Q: The target is a PadR family transcriptional regulator from Actinoplanes.

Target sequence: MLCVDTTQLLKGVLDLAVLAALRDEDGYGYDILRRLRAAGLQDVGDASVYGTLRRLFTGGFLNTYVVPSDEGPHRKYYALNAAGRAELDRNGKTWREFASTMNDLLGDRGIV

Starting minibinder sequence: SSEAEEILKKLEEIYSEDGFSFEKILKENGVSEDELYNFVNDILKSAKPNPDDVYKSYGKYSKEQIEKYFGSPEYFLDFLDIAHVYLAQ

This is the structural model for those sequences.
Amino acid sequence: MLCVDTTQLLKGVLDLAVLAALRDEDGYGYDILRRLRAAGLQDVGDASVYGTLRRLFTGGFLNTYVVPSDEGPHRKYYALNAAGRAELDRNGKTWREFASTMNDLLGDRGIV
Amino acid sequence: SSEAEEILKKLEEIYSEDGFSFEKILKENGVSEDELYNFVNDILKSAKPNPDDVYKSYGKYSKEQIEKYFGSPEYFLDFLDIAHVYLAQ
């Protein structure tokens, strides 16, 4: 039986997952990792999340800012910009179409 | 030393496409690898009891000290994020 583990499936959708994790609230890297794991992506690695954040930022989909405090932590926060929200919408639509196709192929024979 | 090595290697792997390289930074600034690892290990050691404390390092060191080892405050902040994940796991 050929198996595709969760790690391989995640590689195809991690950009979308990170954009989705930032949809409603800005976050710093550890916070974003926690959101993904809490949503059920428990095998997601830190390097993958940070690599994705760098790729999305370099691609022009994210803004960053630093929140200084008198004695508290200084953290680099990520936020979706307008291009990032448009990318989330577009890739979300593509994912929903792909997922619908896969669900049709798998049927309801109890495989899933 | 193995924690520091893993964290710094991960930073280089993530940002290598930006041209980020500790070898280049250290050579330009006349700093040894041992000095870099000592700097990083001091940060990691001080934050082990409470991983959120790793972020206090940003305000603890001068901009000159940060740039000496990491080239920019932005790469240092990225290092702190990666270190935080390591320590919080």

A: All the structures and effects on binding discussed here are computed predictions, not measurements.

Q: With the starting binder as the template, what comes of changing isoleucine 14 to leucine and tyrosine 86 to leucine?

A: The variant ranks lower. Ile14, in helix 1, rests against the target's Tyr50 and Arg54, while Tyr86, in helix 6, has no consistent partner. The variant cannot be placed reliably on the target, and neither change can be blamed alone.

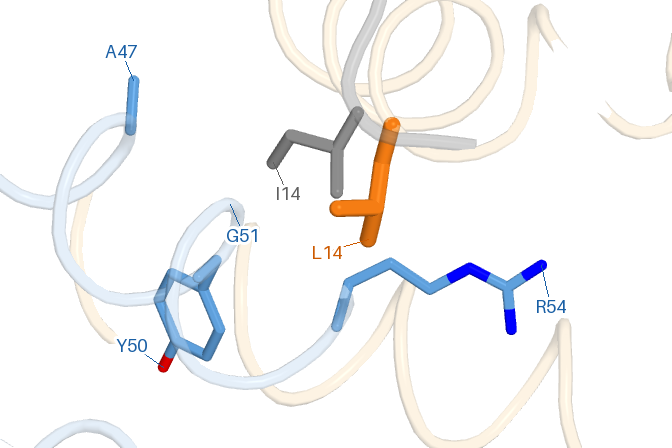
Isoleucine 14 to leucine, with the old side chain gray, the new one orange, and target residues Ala47, Tyr50, Gly51 and Arg54 blue. Only one of the repeated predictions is pictured each time, with dashes for its possible hydrogen bonds; some don't hold up in repeat predictions, and the text doesn't count them.

Q: What about the binder's aspartate 18 to glycine?

A: This is predicted to diminish binding. Asp18, in helix 1, forms a salt bridge with the target's Arg54. The variant has no dependable placement, but glycine cannot supply that charge and may also loosen the helix.

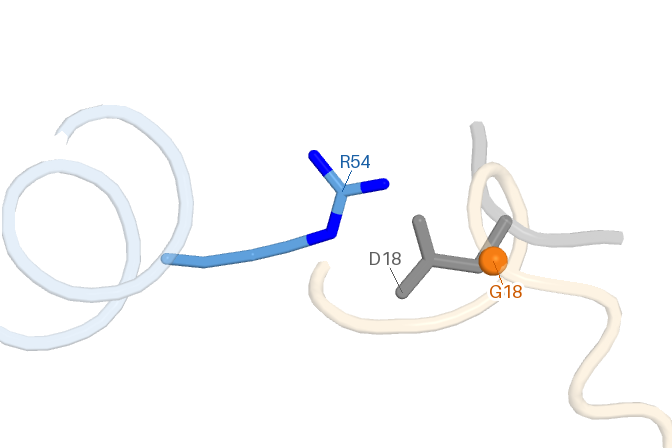
Aspartate 18 to glycine, beside the target's Arg54.

Q: And valine 85 to threonine?

A: The change is predicted to boost binding, and this variant becomes the template. Val85, in helix 6, touches the target's Tyr30, Leu33, Asp46 and Tyr50. Threonine gives up Leu33 but hydrogen-bonds to Tyr50, probably helping by adding a hydroxyl at nearly the same size. Elsewhere, the binder's Ala88 and Gln89 gain hydrogen bonds to target Tyr30 and Asp46 respectively, while its Glu17 loses a salt bridge to Arg54.

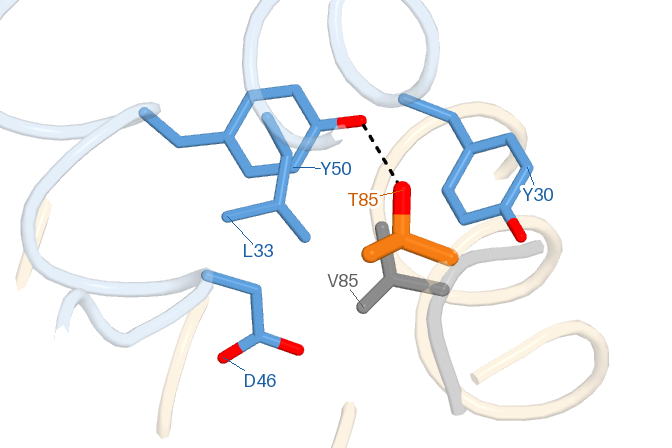
Valine 85 to threonine, among the target's Tyr30, Leu33, Asp46 and Tyr50.

Q: How does aspartate 78 to glutamate fare alongside aspartate 81 to tyrosine?

A: It ranks far lower. In the template's helix 6, Asp78 pairs with the target's Lys76, and Asp81 lies against its Tyr50 with a backbone hydrogen bond. The new contacts are uncertain. A ring at 81 might crowd the interface, though this pair cannot separate the two effects.

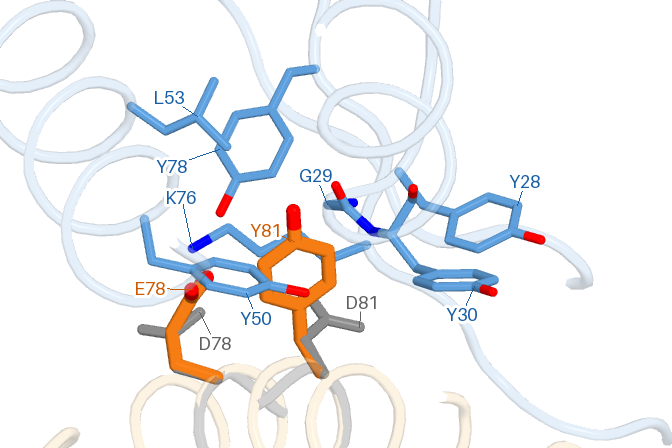
Aspartate 78 to glutamate and aspartate 81 to tyrosine, overlaid on the earlier design's pose near target Tyr30, Tyr50, Lys76 and Tyr78.

Q: What does aspartate 78 to lysine do?

A: It is predicted to destabilize the complex severely. No trustworthy arrangement emerges, but a positive charge replacing the partner of the target's Lys76 would plausibly turn attraction into repulsion.

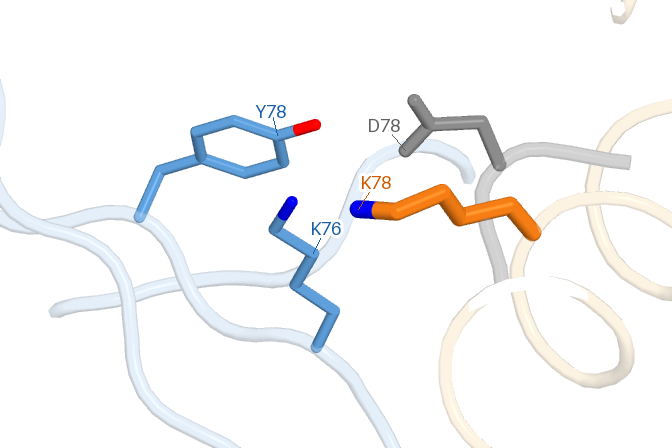
Aspartate 78 to lysine, near the target's Lys76 and Tyr78.

Q: And aspartate 78 to alanine?

A: This also ranks far lower, with no reliable placement. Alanine is small and neutral, so simply losing the salt bridge to the target's Lys76 appears costly, even without repulsion.

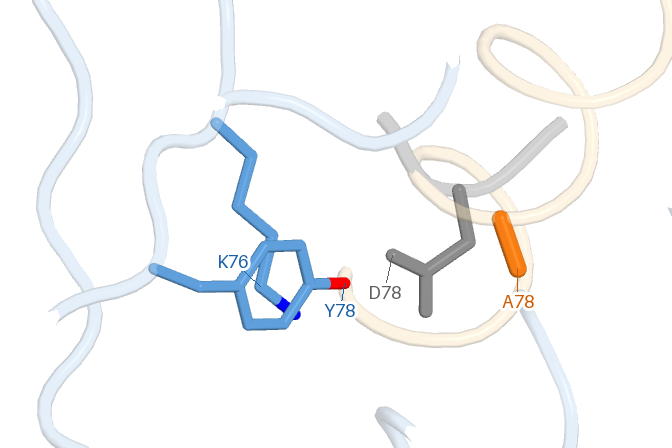
Aspartate 78 to alanine, near the target's Lys76 and Tyr78.

Q: What happens with tyrosine 15 to glutamate plus glutamate 74 to glutamine?

A: Together they are predicted to diminish binding greatly. Tyr15, in helix 1, leans on the target's Arg54, whereas Glu74, in helix 6, makes no lasting contact. Losing the ring beside the arginine may matter, but the changes come together and the variant's bound position is unclear.

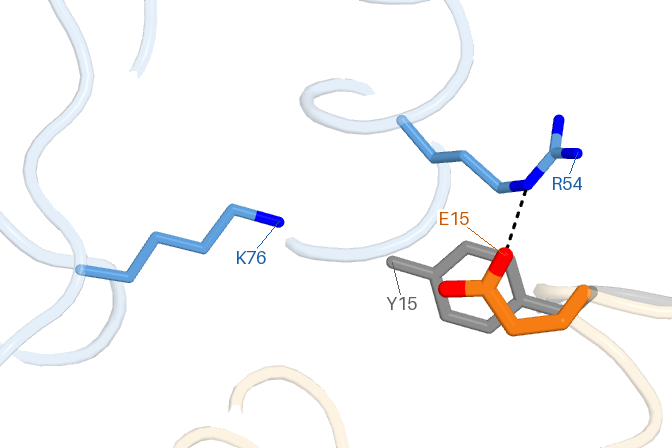
Tyrosine 15 to glutamate, with the target's Arg54 and Lys76.

Q: How about tyrosine 55 to phenylalanine?

A: That ranks higher and becomes the template. Tyr55, in helix 4, lies along the target's loop at Pro73, His74 and Arg75. Phenylalanine keeps Pro73 and Arg75, so the hydroxyl seems dispensable, although the contacts do not explain the gain.

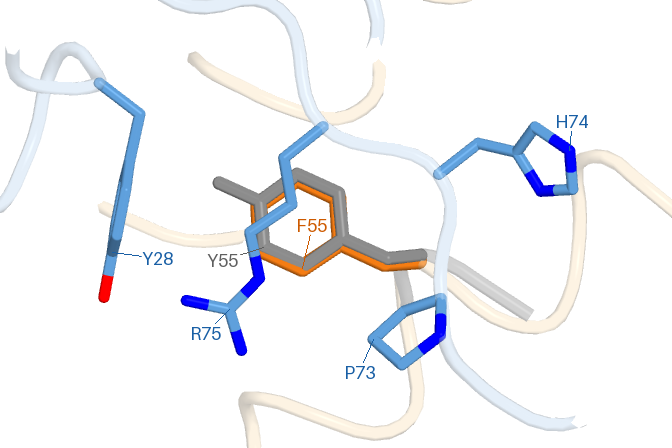
Tyrosine 55 to phenylalanine, beside the target's Tyr28, Pro73, His74 and Arg75.

Q: What follows from aspartate 78 to tryptophan?

A: It is predicted to diminish binding sharply. The new contacts cannot be assigned with confidence, but tryptophan has no charge to offer the target's Lys76, and its bulk may add to the problem.

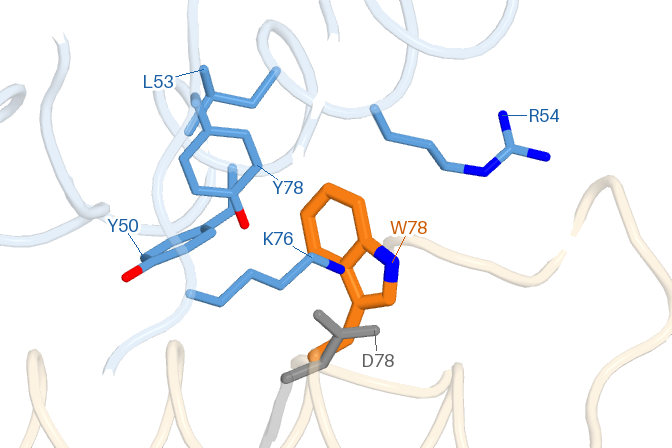
Aspartate 78 to tryptophan, amid the target's Tyr50, Leu53, Arg54, Lys76 and Tyr78.

Q: And threonine 85 to histidine?

A: The variant ranks far lower. Histidine still touches the target's Tyr30 but loses Asp46 and Tyr50, hydrogen bond included. The binder's Asp81 takes over from its Asp52 in pairing with target Arg75, and its His84 leaves Tyr30. The ring is probably too large for the space threonine fills.

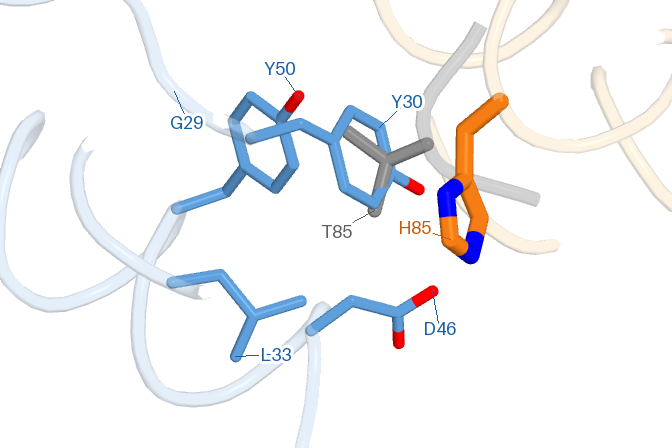
Threonine 85 to histidine, among the target's Tyr30, Leu33, Asp46 and Tyr50.

Q: What about isoleucine 82 to leucine with alanine 88 to tyrosine?

A: These helix 6 changes are predicted to destabilize the complex. Leucine meets the target's Tyr50 as isoleucine does. Tyr88 stays against the target's Tyr30 but lacks alanine's backbone hydrogen bond to it. That loss may contribute, as may the altered branching at 82.

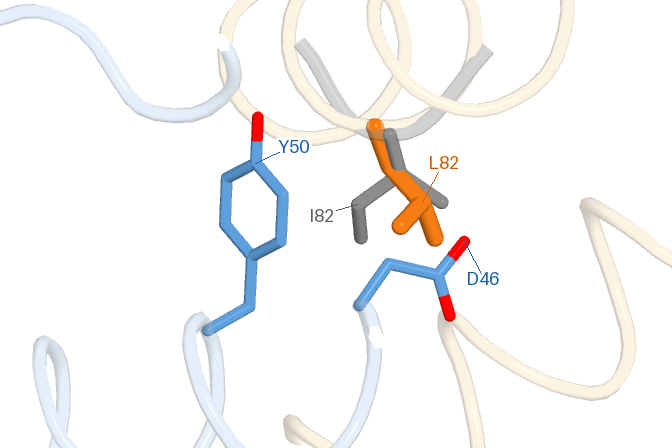
Isoleucine 82 to leucine, near the target's Asp46 and Tyr50.

Q: How do glutamate 17 to serine and phenylalanine 55 to tryptophan turn out?

A: They are predicted to stabilize the complex, and both enter the template. Glu17, in helix 1, pairs with the target's Arg54 again in the outgoing template, while serine has no regular partner. Trp55 trades the target's Pro73 for His74 and Lys76, keeping Arg75. The binder's Leu77 reaches target Val66 and its Asp81 gains hydrogen bonds to Tyr50 and Tyr78, though its Thr85 leaves Asp46. The gains may outweigh the losses, but neither change earns sole credit.

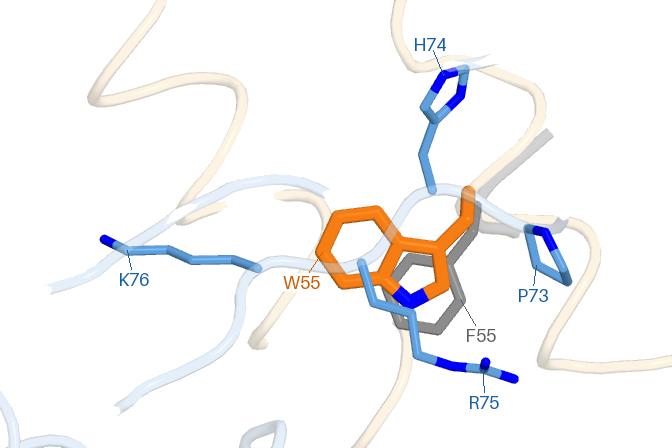
Phenylalanine 55 to tryptophan, along the target's Pro73, His74, Arg75 and Lys76.

Q: What of tryptophan 55 to phenylalanine, combined with aspartate 81 to glutamate?

A: This combination ranks lower. Phe55 returns to the target's Pro73 and Arg75, losing His74 and Lys76. Glu81 reaches the backbone of target Gly29 and retains Tyr78, but keeps only the backbone hydrogen bond to Tyr50. The binder's Tyr58, His84 and Thr85 also shed contacts, so the cost may be spread across the interface.

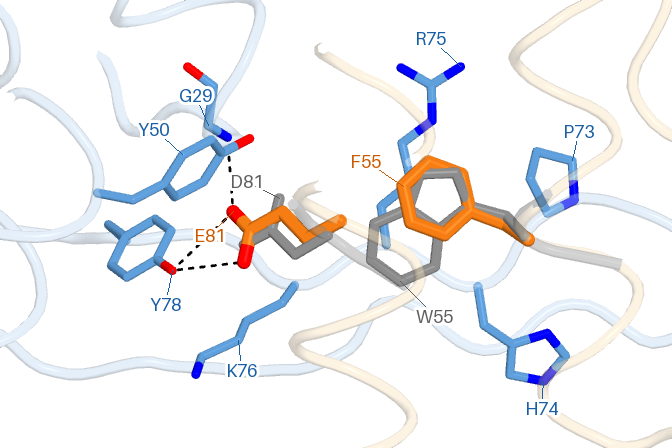
Tryptophan 55 to phenylalanine and aspartate 81 to glutamate, with target Gly29, Tyr50, Pro73 through Lys76, and Tyr78.

Q: And histidine 84 to tyrosine?

A: It is predicted to destabilize the complex greatly. Either ring at this helix 6 position sits against the target's Tyr28 and Tyr30. The binder's Trp55 and Gln89 stop packing against target Lys76 and Asp46 respectively, hinting at a disturbed fit, but the contacts hardly explain so large a drop.

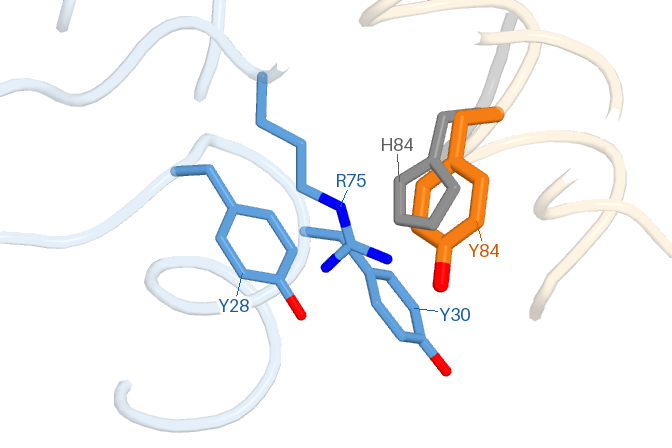
Histidine 84 to tyrosine, beside the target's Tyr28, Tyr30 and Arg75.

Q: What does aspartate 78 to glutamate do by itself?

A: It ranks about level, so the template keeps aspartate. Glutamate preserves the salt bridge to the target's Lys76, suggesting that charge matters more than length. This also casts suspicion on Tyr81 in the earlier pair, although the template differs.

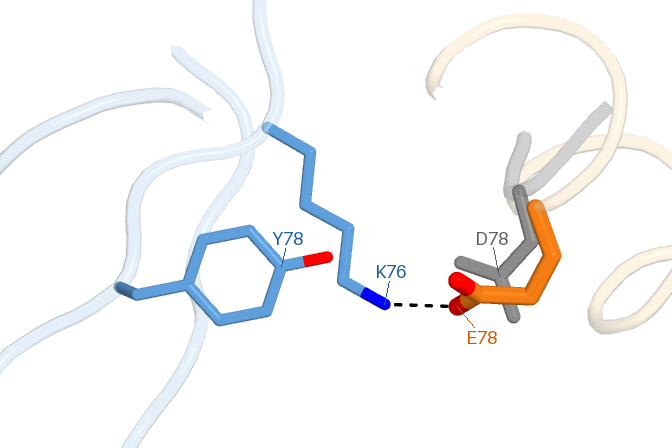
Aspartate 78 to glutamate, near the target's Lys76 and Tyr78.

Q: And aspartate 18 to glutamate?

A: Predicted binding is essentially unchanged, and the template stays. Either acid pairs with the target's Arg54. The binder's Glu74 gains a salt bridge to the same arginine, with no evident benefit.

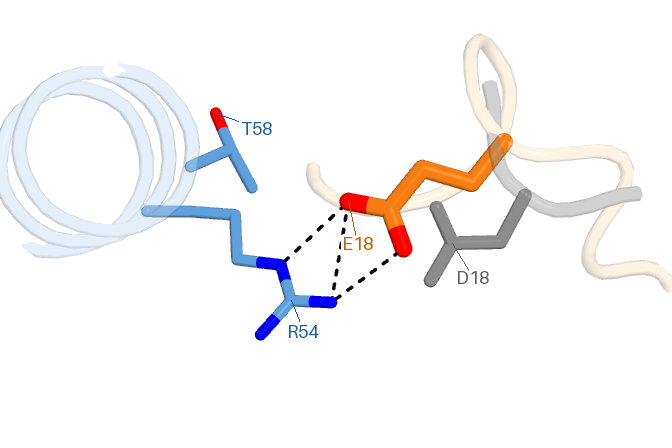
Aspartate 18 to glutamate, with the target's Arg54 and Thr58.

Q: What comes of tryptophan 55 to tyrosine and leucine 77 to tyrosine?

A: The variant ranks about the same and is not carried forward. Tyr55 swaps the target's Lys76 for Pro73, while Tyr77, in helix 6, loses leucine's contacts with target Val66 and Lys76. The binder's Asp81 gives up side-chain hydrogen bonds to Tyr50 and Tyr78 but reaches Arg75 and the Lys76 backbone, which may compensate.

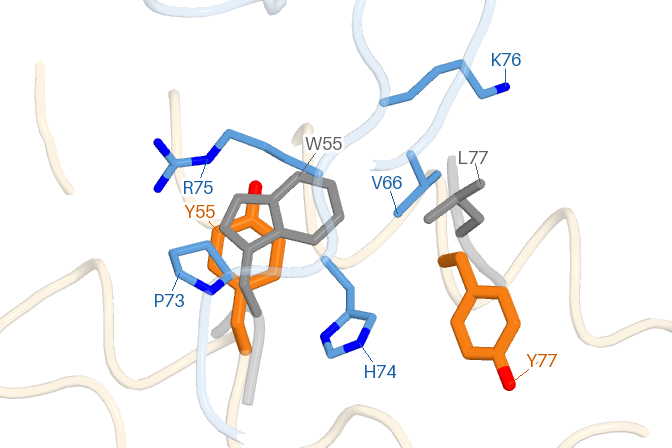
Tryptophan 55 to tyrosine and leucine 77 to tyrosine, near target Val66 and Pro73 through Lys76.

Q: How about threonine 85 to aspartate?

A: This is predicted to diminish binding steeply. Aspartate touches the target's Tyr30 but loses threonine's hydrogen bonds to that residue's backbone and to Tyr50. It also sits close to the target's Asp46, where like charges probably repel. The binder shifts, and its Trp55, Tyr58 and Leu77 lose contacts.

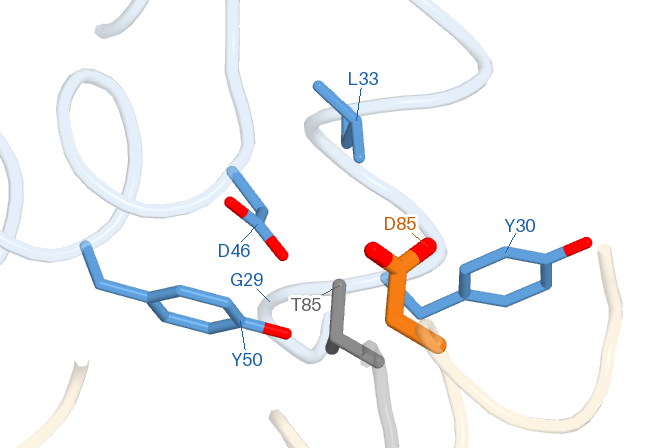
Threonine 85 to aspartate, among the target's Tyr30, Leu33, Asp46 and Tyr50.

Q: Which design comes out best overall?

A: It is the template carrying valine 85 to threonine, glutamate 17 to serine and, by way of phenylalanine, tyrosine 55 to tryptophan. It ranks far higher than the start, and its interface is predicted with confidence.

Final sequence: SSEAEEILKKLEEIYSSDGFSFEKILKENGVSEDELYNFVNDILKSAKPNPDDVWKSYGKYSKEQIEKYFGSPEYFLDFLDIAHTYLAQ

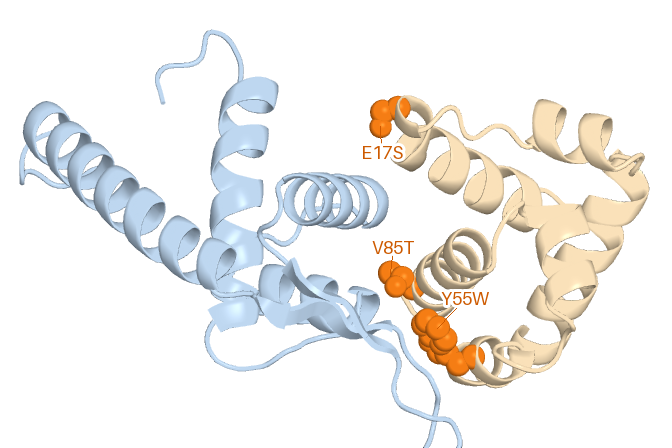
The whole final complex, with the target pale blue, the binder pale orange and side chains that differ from the start as orange spheres.

Q: What does this target want from a binder?

A: The predictions favor acids facing the target's basic residues. Binder position 78 accepts aspartate or glutamate opposite Lys76, as does 18 opposite Arg54. The binder's Asp52 and Lys10 pair with target Arg75 and Asp46 respectively, though no variant tests them.

Around the target's Tyr30 and Tyr50, they favor a close fit from helix 6, with a small, neutral hydrogen-bonding threonine at 85, histidine at 84 and probably aspartate at 81. An aromatic ring at 55 suits the target's loop around Arg75. Support for tryptophan specifically, and for keeping the binder's Ile14, Tyr15, Ile82 and Ala88, comes only from paired changes.

The predictions argue against removing the acid at 18 or 78, placing histidine or aspartate at 85, or enlarging 84 to tyrosine.